Designing a helical minibinder against archease

The surface this binder covers is a stretch of helix on the target, together with neighbouring strands and a loop, and it mixes hydrophobic side chains with charged ones. The target is archease from a Candidatus Bathyarchaeota archaeon, and the binder has 68 residues.

Target sequence: MPKDPERGYKFLEHTSDAYVEAWAPTFEEAFVESANAFYQTMLSLENVQPKREEQIQVVGHDEKELLFNWLETLLLRFDIDGMAYSTFRINPISRRTPPLKLRATIGGEAYSREKHGAKVEIKGITYHLMTIDKHANRVTIRFILDL

Starting binder: DEVARLRRQLAMLRIRERRAVRYAEGKVAKHGGAEREQYIERLREVREYFRETIAEQRRRLRRAEAAQ

Predicted starting complex, target first:
Amino acid sequence: MPKDPERGYKFLEHTSDAYVEAWAPTFEEAFVESANAFYQTMLSLENVQPKREEQIQVVGHDEKELLFNWLETLLLRFDIDGMAYSTFRINPISRRTPPLKLRATIGGEAYSREKHGAKVEIKGITYHLMTIDKHANRVTIRFILDL
Amino acid sequence: DEVARLRRQLAMLRIRERRAVRYAEGKVAKHGGAEREQYIERLREVREYFRETIAEQRRRLRRAEAAQ
């Protein structure tokens, strides 16, 4: 009987913030699951339709900074542009020379409280308790969303 | 330990502030009409948010430094 899906996310116990664990077979797919958890914290992700696609690039000097900047980009687009996304296609990250570059096609639509709901506000991303653990067929990341 | 943690958090808040303000300013510069006015209001809200948040973090840091 399978106990855990091959990829996914869950919220761990924390007093006041959202403590996310996200996992997948690859590094890029784990970043996709981190985005899913990010939106599910604030809204009903199942109601977000990928009506518009955009291409974005995120850079970081190491993997944790890349994760931070990935989530921060999503937060900026939510807070400033009023956009929520539900599909994420991340190109393989092939270069090890800093800065690391993540290129993605993201699909979503304008956020609407009526359609997508309103759970909690994310005030920011932190490096506190951020971890990235790589194994043969599984990448697991953990991070805190400041509420 | 606590002081070091709070200093790191403050540094990250300043980076986040610069990114958010720069992004919002870019939107203001790129748009006109009603969209521009919406982004101007958002920029004002973003600046206020970081002003308040950084001030609170500085107070926490000062208290932690006084306690060591």

On the target, the helical part of the site comprises F68, E72, L75, L76, R77, D79, I80 and D81. The strands contribute K123, G124, I125 and D146, and the loop contributes T126. All structures and binding effects here come from computation, not from measurement. Each candidate is built on and compared with the template, meaning the best design so far.

1. Y39K, in the binder's second helix, ranks lower than the starting design. It trades an aromatic ring for a flexible, positively charged chain. Neither sequence can be placed reliably on the target, so there are no contacts to explain the difference.

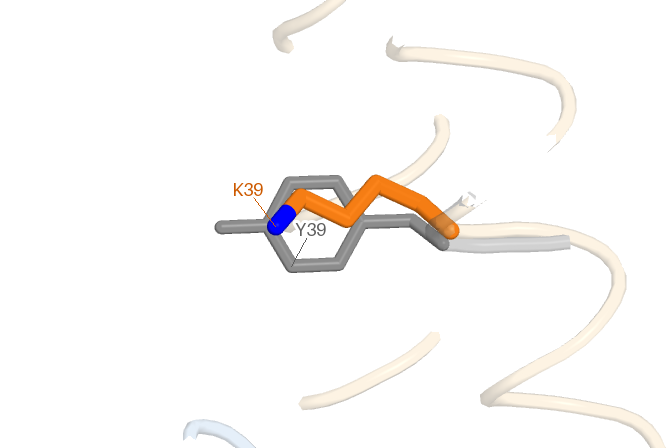
Y39K, with the old binder overlaid on the new pose and no target residue near enough to draw; in the close-ups, old side chains are gray, new ones orange and target residues blue. Here and below, any dashes link polar atoms that lie close in one sampled model; the discussion ignores those that don't recur across predictions.

2. Y39H comes out behind in the prediction. Histidine keeps a ring with hydrogen-bonding ability, though it has less reach than tyrosine. The binding position is still uncertain, so the cause stays open.

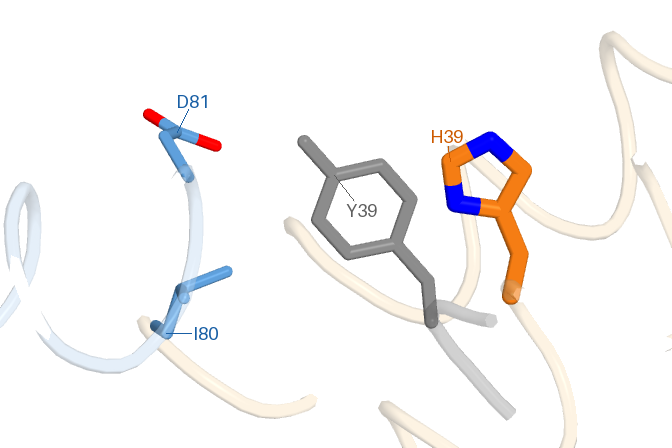
Y39H with target residues I80 and D81.

3. With R16Y and Y23D, both in the first helix, predicted affinity decreases. The pair removes a positive charge and adds a negative one, which might suit a site with several acidic residues poorly. There is no dependable model of the complex to check that against, and the starting design remains the template.

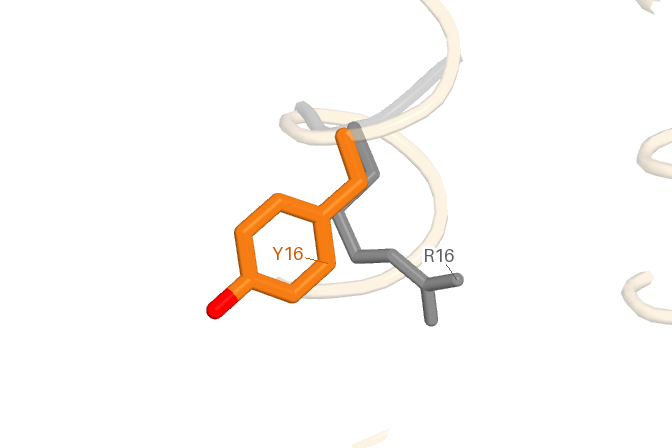
R16Y, with the old binder overlaid on the new pose and no target residue close enough to show.

4. I15R and T53E together are predicted to bind much more tightly. The binder now takes up a well-defined position. R15, in the first helix, lies against target F68, while E53, in the second, only grazes target K123. Arginine can rest on an aromatic ring while keeping its charge exposed, and glutamate complements a nearby lysine. Either could account for the gain, and both go into the template.

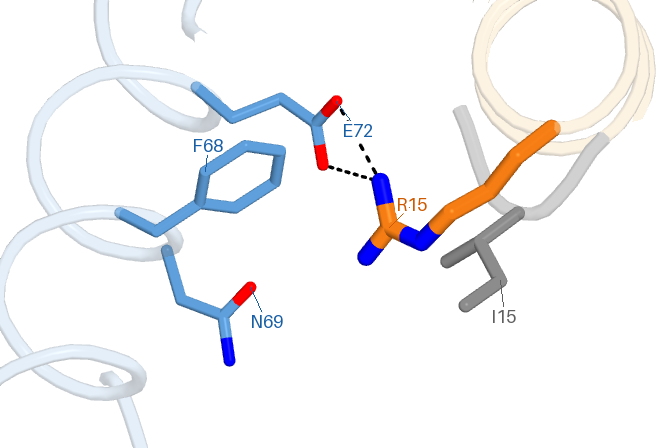
I15R with target residues F68, N69 and E72.

5. A20M comes out ahead in the prediction. The small alanine in the first helix makes only glancing contact with target L76 and I80, whereas methionine packs against L76 and D79. Its longer, flexible, nonpolar chain probably fills space over the target helix that alanine leaves empty. M20 is carried forward.

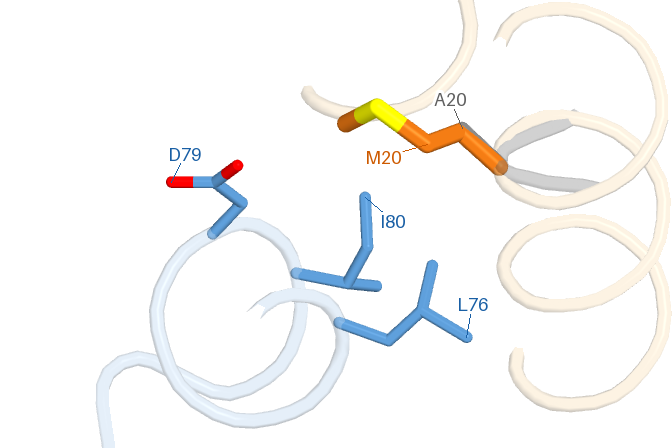
A20M with target residues L76, D79 and I80.

6. Combining M12V with Y39L makes predicted affinity decrease sharply. In the template, binder M12 rests on T126 in the target loop, and binder Y39 packs against target I80 and hydrogen-bonds to D81. Valine is shorter than methionine and less comfortable in a helix, and leucine has no hydroxyl to offer D81. The candidate loses its defined position, but the two effects cannot be separated.

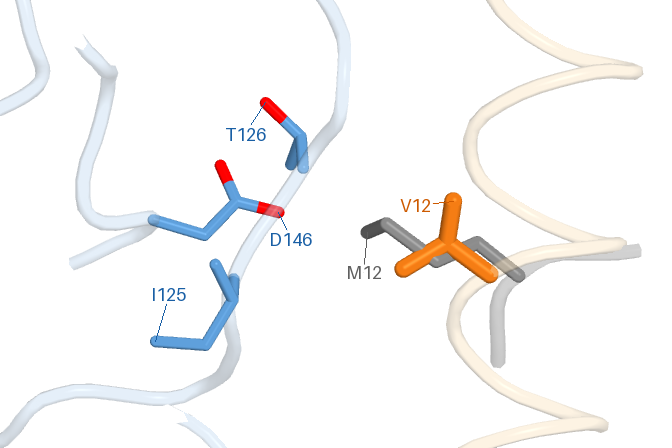
M12V with target residues I125, T126 and D146.

7. F50Y, in the second helix, ranks higher. Phenylalanine has no consistent contact with the target, and tyrosine just brushes K123. Elsewhere, binder M20 gains packing against target L75, while binder R16 loses a hydrogen bond to the K123 backbone. The benefit may come from a small adjustment of the whole interface, since the tyrosine's own contact is so light. Y50 joins the template.

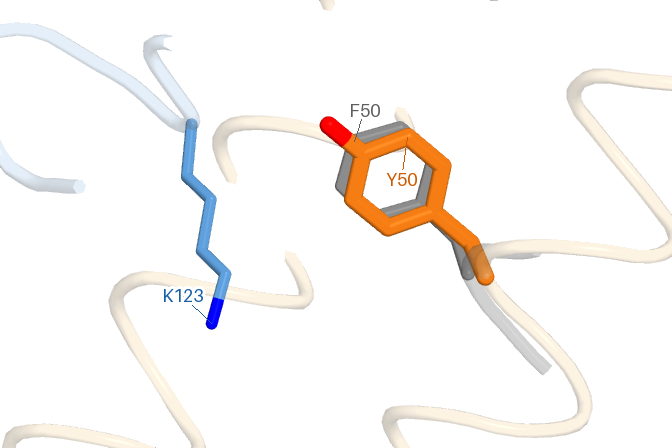
F50Y with target residue K123.

8. Y23I is predicted to bind far more weakly. Binder Y23 lays its ring against target L76, I80 and D81 and also hydrogen-bonds to D81, which suits a hydrophobic patch with an acidic edge. Isoleucine offers neither the broad ring nor the hydroxyl, which likely explains why the complex can no longer be modelled with confidence.

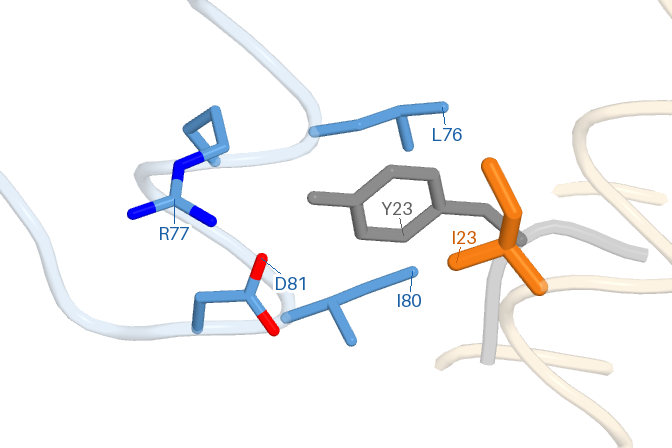
Y23I with target residues L76, R77, I80 and D81.

9. The pair R16M and Y23F falls far behind in the prediction. Binder R16 packs against G124 and D146 on the target's strands and forms a salt bridge with D146. Methionine keeps a long chain without the charge, and phenylalanine keeps the ring at position 23 without the hydroxyl that bonds to D81. No reliable placement remains, and either polar loss could be responsible.

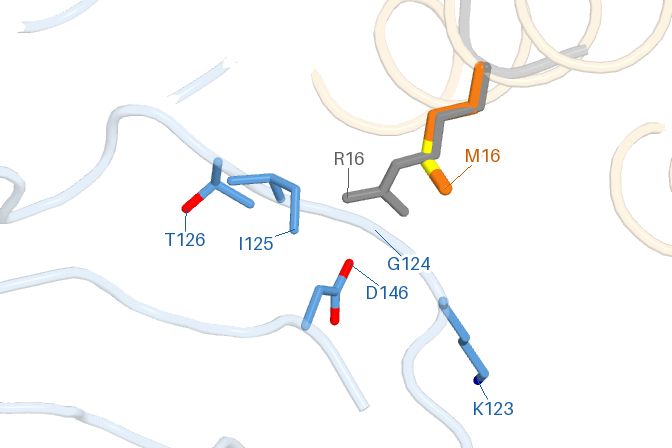
R16M, overlaid on the earlier design's pose, with target residues K123, G124, I125, T126 and D146.

10. R16N alone ranks much lower. Asparagine is polar, but it is short and neutral, so it cannot replace the salt bridge to target D146 and is unlikely to reach as far across G124. This substitution is enough by itself to leave the binder's position uncertain.

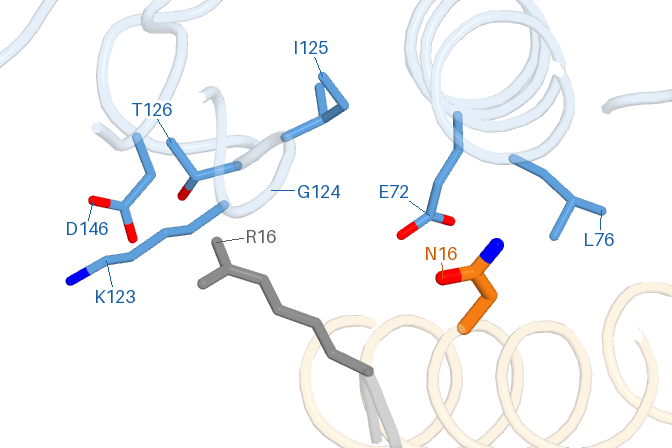
R16N with target residues E72, L76, K123, G124, I125, T126 and D146.

11. R16F brings a large decrease in predicted affinity. Phenylalanine supplies bulk and a flat face, but nothing to pair with target D146, and again no trustworthy complex emerges. Taken with the asparagine result, this suggests that position 16 needs arginine's combination of reach and positive charge.

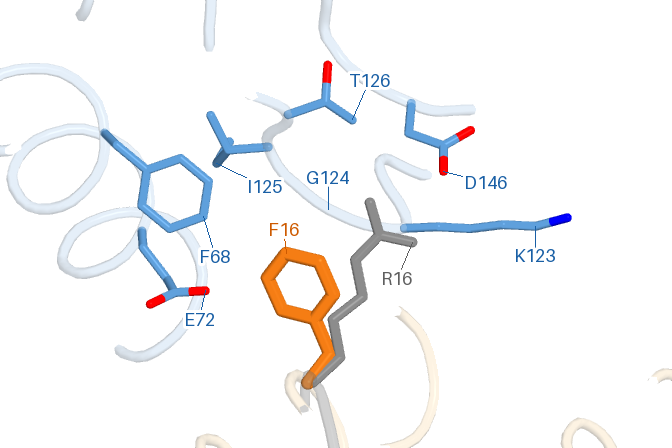
R16F, overlaid on the earlier design's pose, with target residues including F68, E72, G124 and D146.

12. With K27L, the binder is predicted to bind much more weakly. K27, further along the first helix, forms a salt bridge with target D81. Leucine removes the charge, and the defined binding position disappears. The ion pair probably helps hold this end of the interface in place.

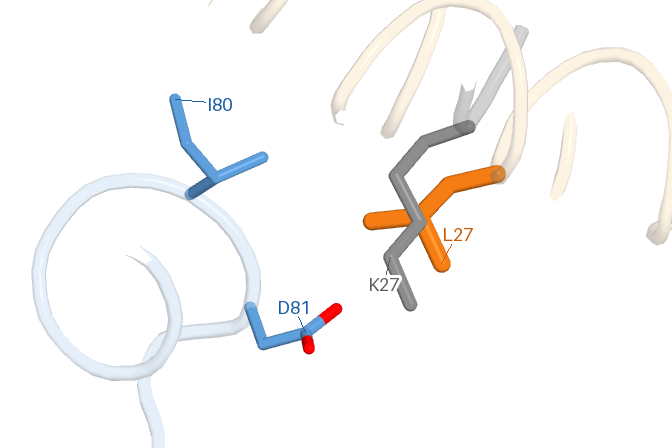
K27L with target residues I80 and D81.

13. K27R comes out far behind in the prediction. Arginine keeps the salt bridge to target D81, but the binder shifts on the target. Binder R16 loses its packing on G124 and its salt bridge to D146, and binder M20 loses contact with L75. Charge alone is therefore not enough at position 27: the larger arginine seems to satisfy D81 in a geometry that costs contacts elsewhere.

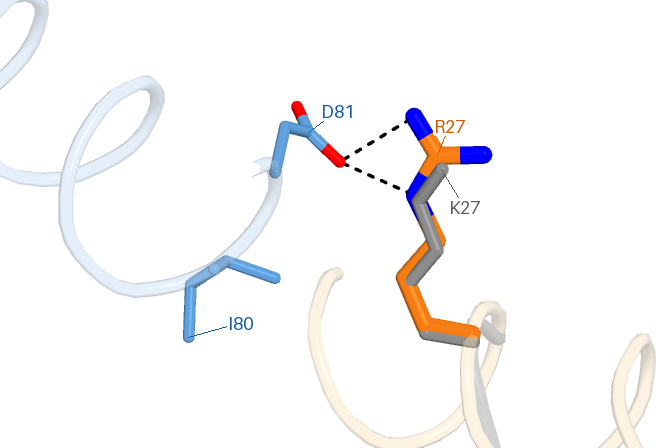
K27R, with the old binder overlaid on the new pose, beside target residues I80 and D81.

14. K27R together with Y39M ranks far lower. Both original residues engage target D81, and methionine cannot reproduce the hydrogen bond from Y39, even if it could still cover I80. The model gives no dependable placement. Because K27R already causes a large drop alone, this says little about methionine itself.

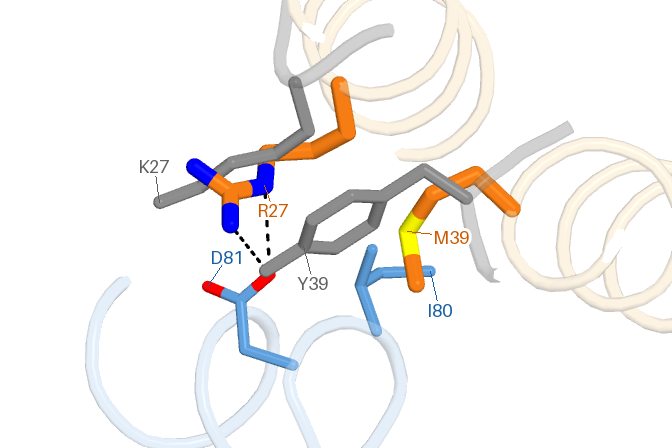
K27R and Y39M with target residues I80 and D81.

15. For K27E with R42N, predicted affinity decreases steeply. Binder R42, in the second helix, packs against target I80 and hydrogen-bonds to the backbone of D79, and asparagine is probably too short to do both. Glutamate at position 27 would put a negative charge where lysine pairs with D81. The binding position becomes uncertain, and either substitution could be the cause.

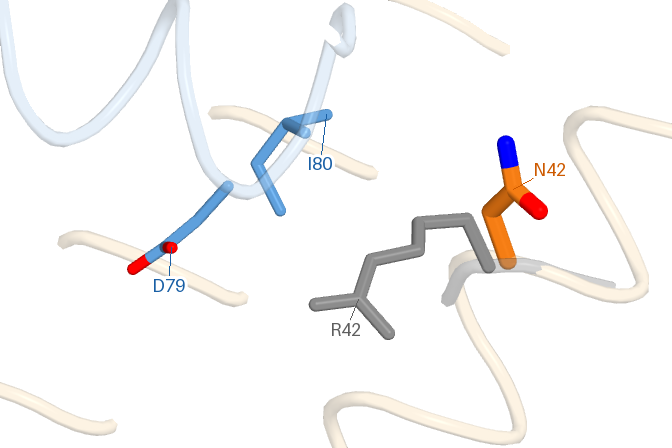
R42N, overlaid on the earlier design's pose, with target residues D79 and I80.

16. A candidate carrying Y23F and Y39E is predicted to bind far more weakly. It removes the tyrosine hydroxyls that bond to target D81. It also replaces the ring of Y39, which covers I80, with an acid that may repel D81. With no settled complex, the cost of the missing hydroxyl at position 23 cannot be singled out.

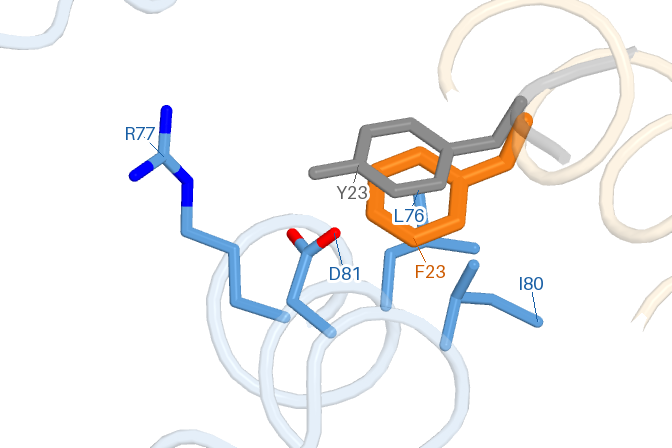
Y23F, overlaid on the earlier design's pose, with target residues L76, R77, I80 and D81.

17. R19P plus R42M ranks much lower. Binder R19 packs against target E72 and forms a salt bridge with it. Proline removes that charge and is likely to distort the first helix, while methionine at position 42 cannot donate the hydrogen bond to the D79 backbone. Both are plausible reasons why the binder no longer finds a clear position.

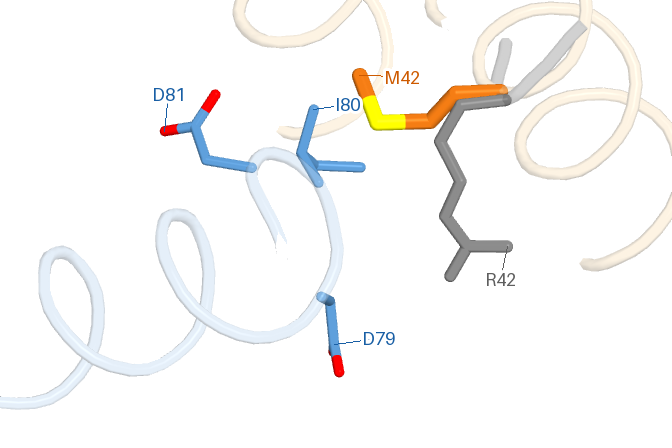
R42M, overlaid on the earlier design's pose, with target residues D79, I80 and D81.

18. With R19K and Q38K, predicted affinity increases. Lysine at position 19 still packs against target E72, though the salt bridge from this position is gone. In the second helix, Q38 has no consistent target contact, and K38 lightly touches D81. Extra positive charge near that acid may help, but the contacts do not clearly explain the gain or divide it between the substitutions. Both are kept.

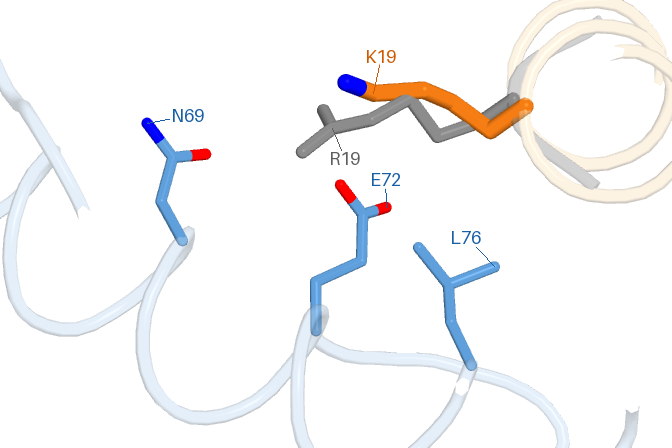
R19K with target residues N69, E72 and L76.

Candidate 18 is the best design overall. It carries I15R, R19K, A20M, Q38K, F50Y and T53E, has a confidently modelled interface, and is predicted to bind much more tightly than the starting design.

Final binder: DEVARLRRQLAMLRRRERKMVRYAEGKVAKHGGAEREKYIERLREVREYYREEIAEQRRRLRRAEAAQ

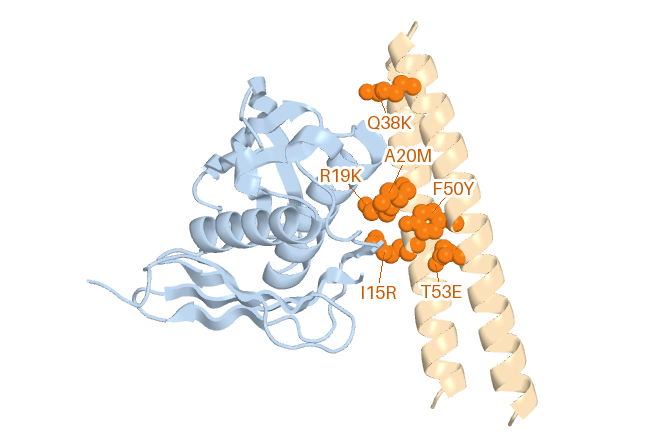
The final complex, with the target in pale blue, the binder in pale orange and side chains that differ from the start as orange spheres.

For this target, the predictions favor a hydrophobic centre flanked by positive charges, supplied mostly by the binder's first helix. At the centre, a long nonpolar side chain at binder position 20 covers target L75, L76, D79 and I80, with the small A24 alongside on I80. On one flank, binder R15 lies on target F68 and pairs with E72, while K19 packs against E72. Binder R16 reaches the strands, packing on G124, pairing with D146 and hydrogen-bonding to the I125 backbone.

On the other flank, the models favor binder tyrosines at 23 and 39, whose rings cover target I80 and whose hydroxyls bond to D81, and a lysine at 27 to pair with that same acid. Binder R42 adds packing on I80 and a bond to the D79 backbone, although it is never varied alone. Tyrosine at 50 is preferred to phenylalanine despite its light contact.

The predictions argue against neutral residues at 16, against replacing either interface tyrosine, and against exchanging K27, even for arginine. They also warn against acids next to D81 and proline within the first helix, though that evidence comes only from paired substitutions.